# Designing a minibinder against the helical surface of Skp

An arginine near one end of this site is its most distinctive feature: in the starting model, four consecutive binder residues point backbone hydrogen bonds at it. Around it, the target offers helices lined with glutamines and charged side chains, broken by small greasy patches. The target is Skp from Ferrimonas, a periplasmic chaperone that escorts outer membrane proteins. The binder is a 64-residue minibinder with three helices.

Target sequence: MKKVIATAALMLATLAPAAHAEQKIAVIDMGAVIAQHPEREAVAQKMEQDFAERIAAVRSLQEELQELAQKMQKDAALMSDAQKTEMERKGQSLQADLQLKGQALEEDMQKRQNDEQRKILMQVQGAIQTVAEQGGYDIVLEARSVVFADEQHNISAKVLEAVTKGN

Starting binder: SEEEEERAVRERFVEALRARGHPDPEKVAEILMRLLRALRQFYRQFGPPGDDEQYERFAELLAR

Structure prediction before any mutation:
Amino acid sequence: MKKVIATAALMLATLAPAAHAEQKIAVIDMGAVIAQHPEREAVAQKMEQDFAERIAAVRSLQEELQELAQKMQKDAALMSDAQKTEMERKGQSLQADLQLKGQALEEDMQKRQNDEQRKILMQVQGAIQTVAEQGGYDIVLEARSVVFADEQHNISAKVLEAVTKGN
Amino acid sequence: SEEEEERAVRERFVEALRARGHPDPEKVAEILMRLLRALRQFYRQFGPPGDDEQYERFAELLAR
């Protein structure tokens, strides 16, 4: 009994170095890496450029609807019944067009935002994997989920550098 | 809160549109607010942290 227990303990002790392999943990501030992403401003500028005409078109429809309403109010006494009916139909058409184009623009802007965000997250995820492999890290935690980590465990700057280099 | 801020901006849009004679100021204001919200979310993700300057510029642009 005692010799069998001692032999089992020795075998466990000889395996412990290999089985006890230390977990090397890094932390990352994902918000900081995304906020400092080198392409952020270029993405914002391109979005403004790509949507500028459609934003202007929505504003033009709003202005056209307003001008029509003011003309009807100003000139109502001088208008035939046929003229009033046509201007009311035009107003309904402008309102419907404004709603259609405004909703489509909102949806397209949201889709573009989601696509650009996904692209940036994929780049950061790839950079995290590269930095983790190079540093021998087994687990990377979000810094905001961690009460304390020594600065030497923070890979945010290395990940940001890797994202910049991979562009 | 952000919900209270958006409600206040929507009410200002409605009042401005009503004062200018729009036929359905609440419906138009809703369309403009949805666009403004999409822009705000975009600039929060891709613009400078904690800066709503682009949101305010678009709010002014959309209000006439």

The arginine is the target's R40, bonded by the backbones of binder residues R44, Q45, F46 and G47. Next to it, binder F42 and F46 lie against V43 and A44. Further along helix 2, I31, L35 and L39 follow the target's L98, L105 and M109, while helix 3 reaches R59.

Every structure and outcome here is computed, not measured, and experiments could disagree. Each step is compared with the incumbent, the best design so far.

## Helix 2 along the target's L98 and L105

The first step is V28->A, in the first half of helix 2. It comes out ahead in the prediction and becomes the incumbent. V28 packs against the target's L98; A28 gives that up and only grazes Q62. The contacts do not explain the gain, though they suggest that this position has no need of a bulky side chain.

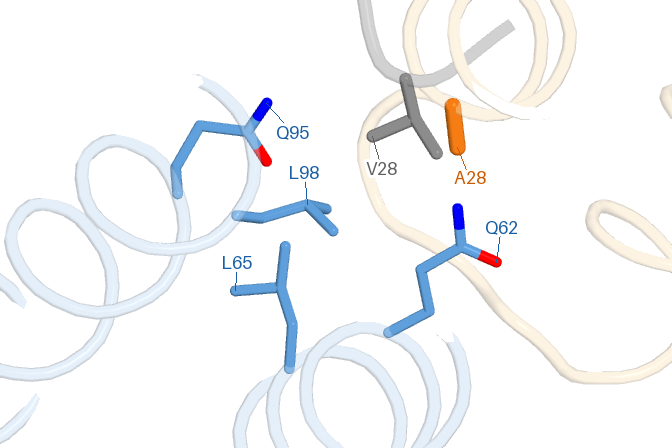
V28->A, with the old side chain in gray, the new one in orange and the target's Q62, L65, Q95 and L98 in blue. Each close-up shows one of several predicted models, with close polar atoms joined by dashes; the description keeps to bonds found in a majority of the models.

Next come two substitutions together, L35->I in the middle of helix 2 and L61->Y in helix 3. The pair comes out ahead in the prediction and is carried forward. I35 keeps its packing on L105 and exchanges E106 for V58. Y61 retains the backbone hydrogen bond to R59, adds one from its side chain, and now covers I55 as well as R59. The larger, aromatic tyrosine may help by offering more surface here, but nothing separates its share from that of I35.

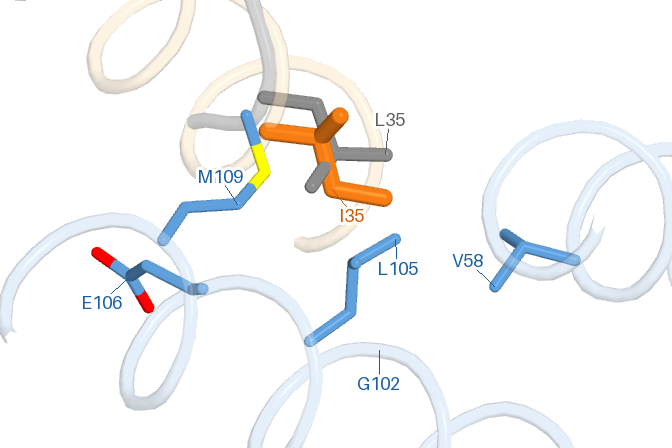
L35->I beside the target's V58, G102, L105, E106 and M109.

## The end of helix 2, and helix 1

F46->Y changes one residue near the end of helix 2, and in the prediction it comes out far behind. The incumbent stands. F46 packs against V43, A44, Q113, E116, Q117 and I120. Y46 holds on to V43, E116 and I120, and its side chain gains hydrogen bonds to the backbone of Q113 and Q117. Since those bonds do not rescue the design, the added polar hydroxyl probably costs more here than it returns.

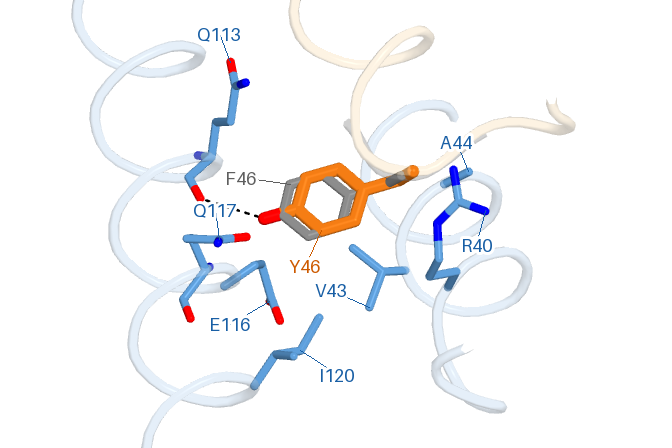
F46->Y among the target's R40, V43, A44, Q113, E116, Q117 and I120.

The following step joins L17->Y, in helix 1, to I35->A, in helix 2. Together they come out behind in the prediction, and neither is kept. Y17 packs on Q62, which L17 merely brushes. A35 loses V58 and L105 and touches I55 instead, and elsewhere the salt bridge between binder R57 and target E48 disappears. Alanine may be too small for the greasy spot that I35 fills, although the two changes cannot be told apart.

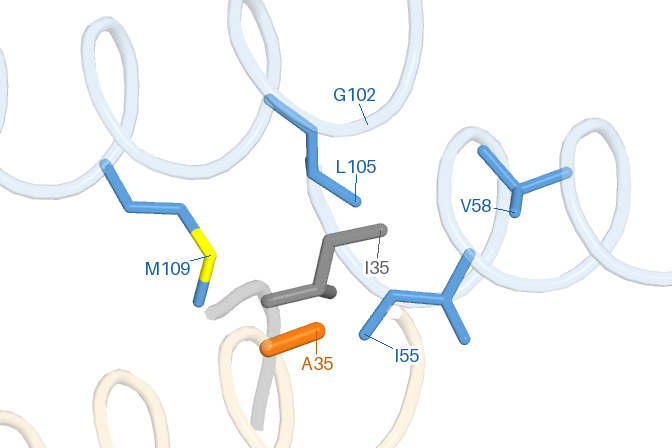
I35->A with the target's I55, V58, G102, L105 and M109.

## The first loop and the start of helix 2

H22->V, in the loop after helix 1, is paired with F58->Q in helix 3. The prediction puts this pair ahead, so both enter the incumbent. V22 keeps the contacts H22 has, on L65 and Q66. Q58 drops the packing of F58 on E48 and scarcely meets I55. Nearby, L17 gains packing on Q66, and the backbone of K27 gains a hydrogen bond to Q99. A nonpolar valine plausibly suits L65 better than a polar histidine, but the pair shares the credit.

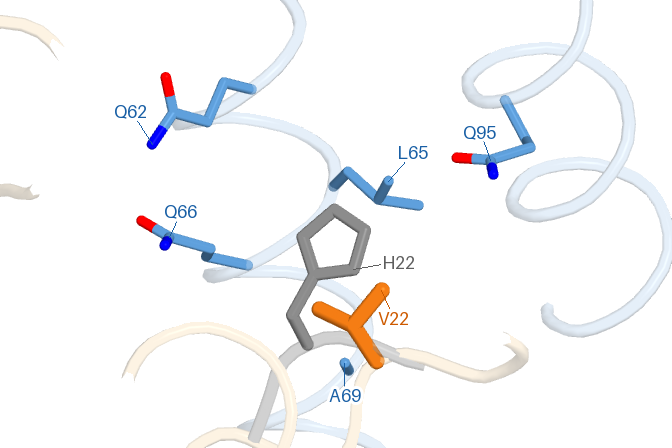
H22->V near the target's Q62, L65, Q66, A69 and Q95.

Two charge reversals follow: K27->E at the start of helix 2 and R64->E at the binder's last residue. They come out behind in the prediction and are dropped. E64 forms a salt bridge with R59, where R64 had placed like charge nearby. E27 still hydrogen-bonds to Q99, but the packing and the backbone hydrogen bond there are lost. The shorter glutamate may simply cover Q99 less well; in any case, the new salt bridge does not lift the pair.

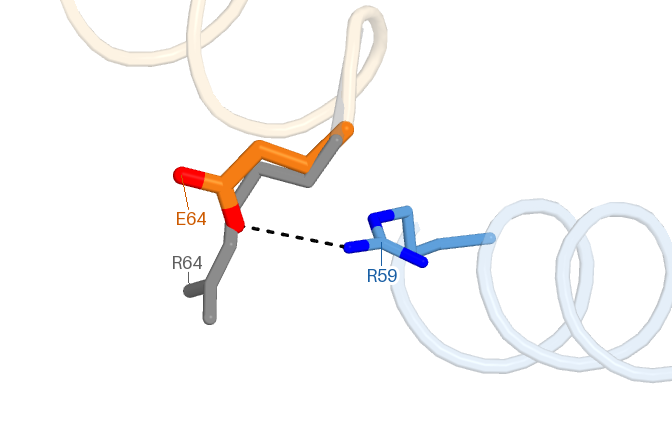
R64->E beside the target's R59.

## The loop after helix 2

This step combines E2->D, near the start of helix 1, with G47->L, just past helix 2. It comes out ahead in the prediction, and both substitutions stay. Residue 2 has no lasting contact with the target in either form. L47 gives up the backbone hydrogen bond to R40 and packs on A44, while R44 also loses its bond to R40. Nonpolar contact with A44 may be worth more than those bonds, though G47->L is never tested alone.

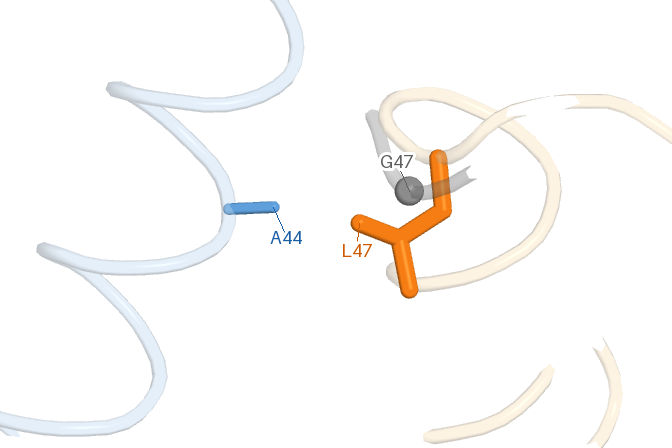
G47->L against the target's A44.

K27->W and F46->V, at opposite ends of helix 2, are tried as a pair. In the prediction they come out far behind, and the incumbent is unchanged. The model does not settle on a binding arrangement it can trust, so there are no new contacts to read. At stake are K27's hold on Q99 and the broad packing of F46 from V43 to I120. Valine is much smaller than phenylalanine and may leave that second area poorly filled, but the tryptophan could be equally to blame.

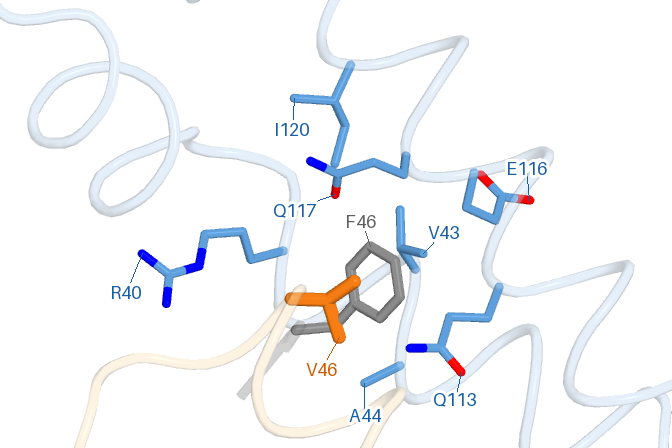
F46->V with the target's R40, V43, A44, Q113, E116, Q117 and I120.

Q45->M, near the end of helix 2, comes with Q54->N, early in helix 3. The result is behind in the prediction, and the incumbent remains. Q45 hydrogen-bonds to Q113 and Q117 through its side chain and to R40 through its backbone. M45 packs on both glutamines but makes none of those bonds. Residue 54 goes from a faint touch on E48 to nothing. A likely reason is that methionine cannot answer polar glutamines with hydrogen bonds.

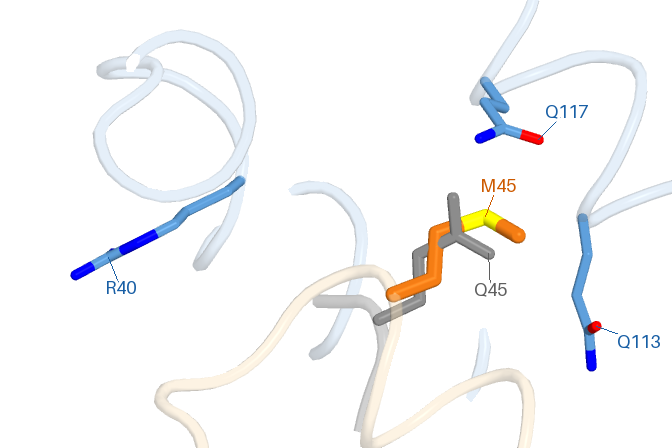
Q45->M beside the target's R40, Q113 and Q117.

L47->Y, in the loop, is joined by Y61->M in helix 3. This pair comes out far behind in the prediction and is set aside. Y47 actually gains: it keeps A44, packs on and hydrogen-bonds to E48, and restores a backbone bond to R40. M61 keeps R59 but loses I55 and its backbone hydrogen bond, and the salt bridge between R34 and E106 also goes. Losing the aromatic ring at 61 may matter, yet the contacts do not account for so large a drop.

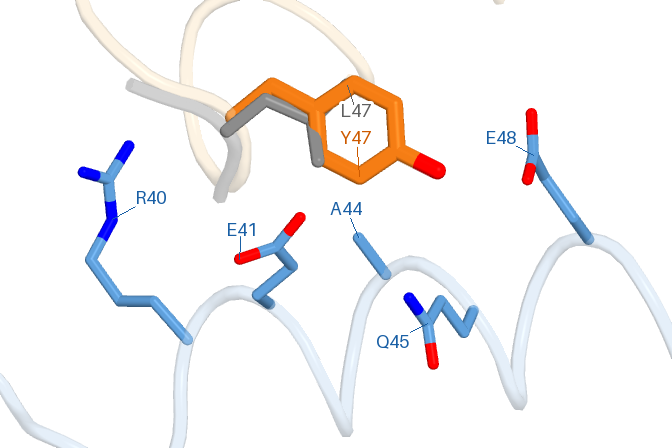
L47->Y with the target's R40, E41, A44, Q45 and E48.

## Helix 3 beside R59, and the polar edge of helix 2

Q54->P and L62->F both fall in helix 3. The pair comes out ahead in the prediction and becomes part of the incumbent. P54, like Q54, only skims E48. F62 keeps its backbone hydrogen bond to the target's Q62 and adds packing on I55 and R59, next to Y61. The larger aromatic side chain probably covers more of this patch, though the proline's part is unknown.

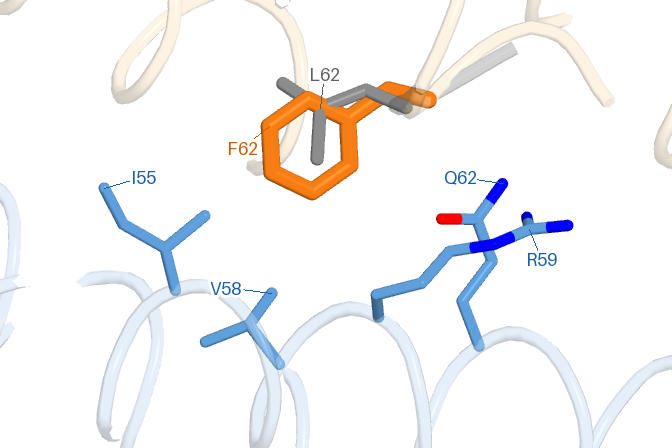
L62->F near the target's I55, V58, R59 and Q62.

R34->I and Y43->H then alter two helix 2 positions that face acidic target residues. They come out behind in the prediction, and the incumbent holds. I34 packs on Q103 and E106 but loses the salt bridge R34 makes with E106. H43 has no lasting contact, whereas Y43 both packs on and hydrogen-bonds to E48. An uncharged isoleucine cannot pair with E106, which may explain part of the loss.

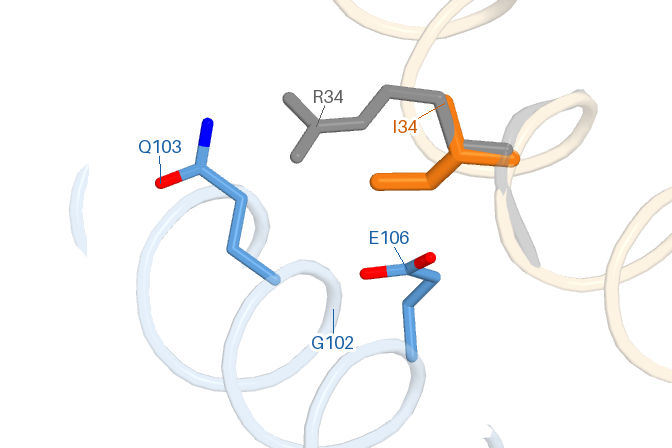
R34->I beside the target's G102, Q103 and E106.

## F46 and the target's Q113 to I120

F46->L is combined with Y61->I. In the prediction the pair comes out far behind, and neither change is kept. F46 packs on R40, V43, Q113, E116, Q117 and I120; L46 retains only a backbone hydrogen bond to R40. I61 still lies on R59 but no longer on I55. Leucine is nonpolar but lacks the aromatic ring, so greasiness alone may not be enough at 46.

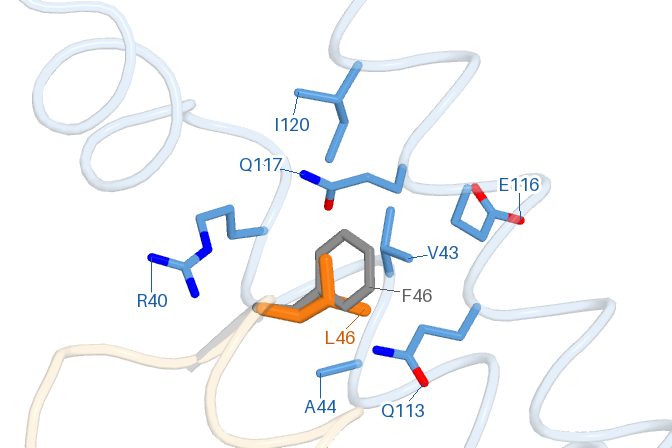
F46->L among the target's R40, V43, A44, Q113, E116, Q117 and I120.

F46->A tests the same position alone. It too comes out far behind in the prediction, leaving the incumbent in place. A46 just grazes R40, E41 and A44, and the packing along Q113 to I120 is gone. Farther off, I31 loses L98 and Q103. Here the loss belongs to position 46, most simply because alanine is too small to fill the space.

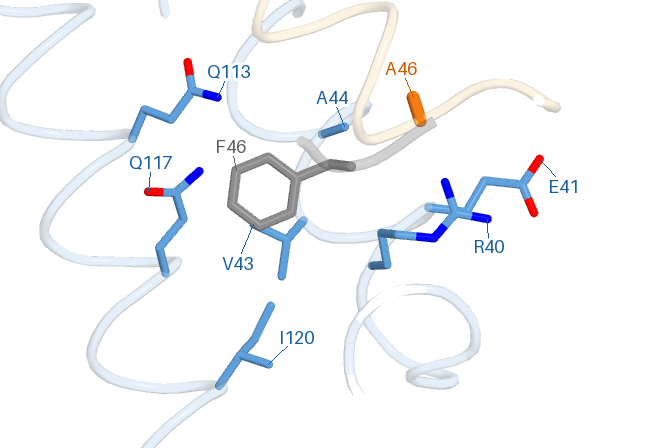
F46->A with the target's R40, E41, V43, A44, Q113, Q117 and I120.

## The turn after helix 1, and F42

R20->T, at the end of helix 1, and G21->V, beside it in the loop, are made together. They come out behind in the prediction and are not adopted. R20 packs on Q66 and shares a backbone-to-backbone hydrogen bond with Q70; T20 has neither and barely meets M72 and E88. V21 packs on L68, M72, M87 and E88, so this end of the binder now leans on a different patch. The shorter threonine may be unable to hold Q66, but the valine could also drive the shift.

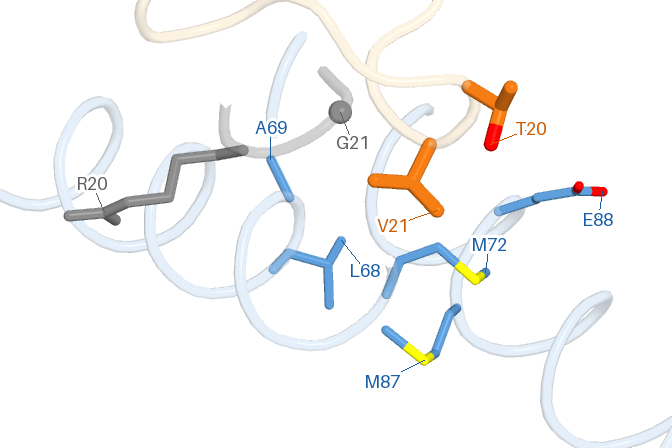
R20->T and G21->V, with the old binder laid onto the new pose and the target's L68, A69, M72, M87 and E88.

F42->L is a single substitution in helix 2, one turn before F46. It comes out level with the incumbent in the prediction, so F42 is retained. L42 keeps A44 and M47 but loses V43, R112 and Q113. F46 meanwhile picks up packing on A44 and M47. Leucine is still nonpolar, which may be enough at this position.

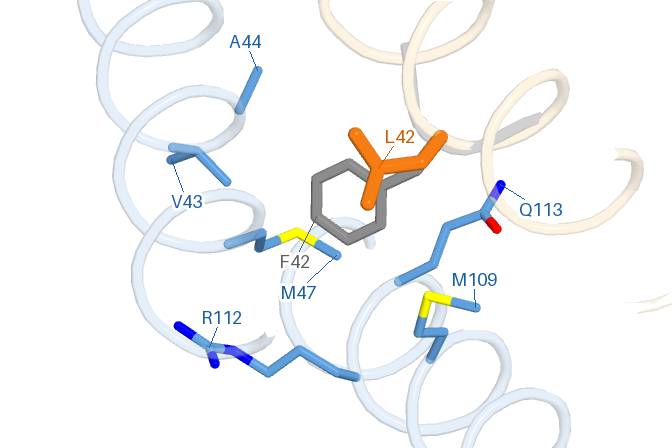
F42->L near the target's V43, A44, M47, M109, R112 and Q113.

## What this surface wants from a binder

The overall best is the incumbent left after F42->L. It comes out far ahead of the starting design in the prediction, with a confidently modelled interface.

Final binder: SDEEEERAVRERFVEALRARGVPDPEKAAEILMRILRALRQFYRQFLPPGDDEPYERQAEYFAR

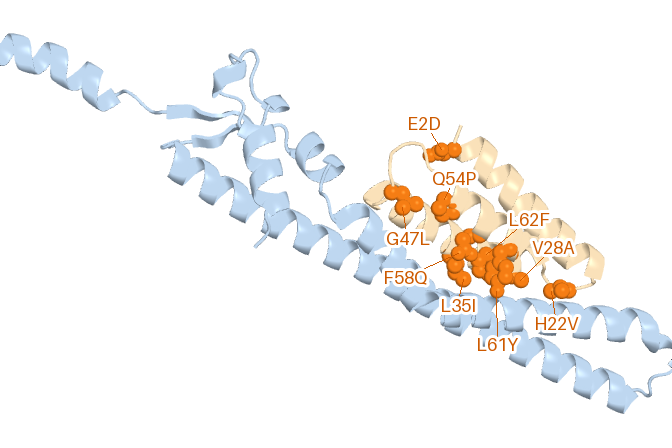
The whole final complex, target in pale blue and binder in pale orange, with the side chains that differ from the start as orange spheres.

The predictions favor treating F46 as the anchor. It should stay phenylalanine: tyrosine and alanine each fail badly alone, and valine and leucine do so in pairs. F42, one turn earlier, is more forgiving and accepts leucine. Between them, Q45 appears to earn its place by hydrogen-bonding to Q113 and Q117.

Along the rest of helix 2, the predictions favor a medium-sized nonpolar residue at 35, such as isoleucine, and a small one at 28. They also favor keeping K27 at Q99, R34 opposite E106 and Y43 against E48, though these three were only ever changed alongside something else.

On helix 3, aromatic residues at 61 and 62 look well suited to I55 and R59. In the loops, valine at 22 and leucine at 47 are reasonable choices, and R20 and G21 are best left alone. All of this paragraph rests on paired substitutions, so it is less certain than the case for F46.

What to avoid is trimming or adding polarity at F46, and trading polar side chains that meet glutamines or glutamates for greasy ones. A new hydrogen bond or salt bridge is no guarantee either: several designs gained one and still came out behind in the prediction.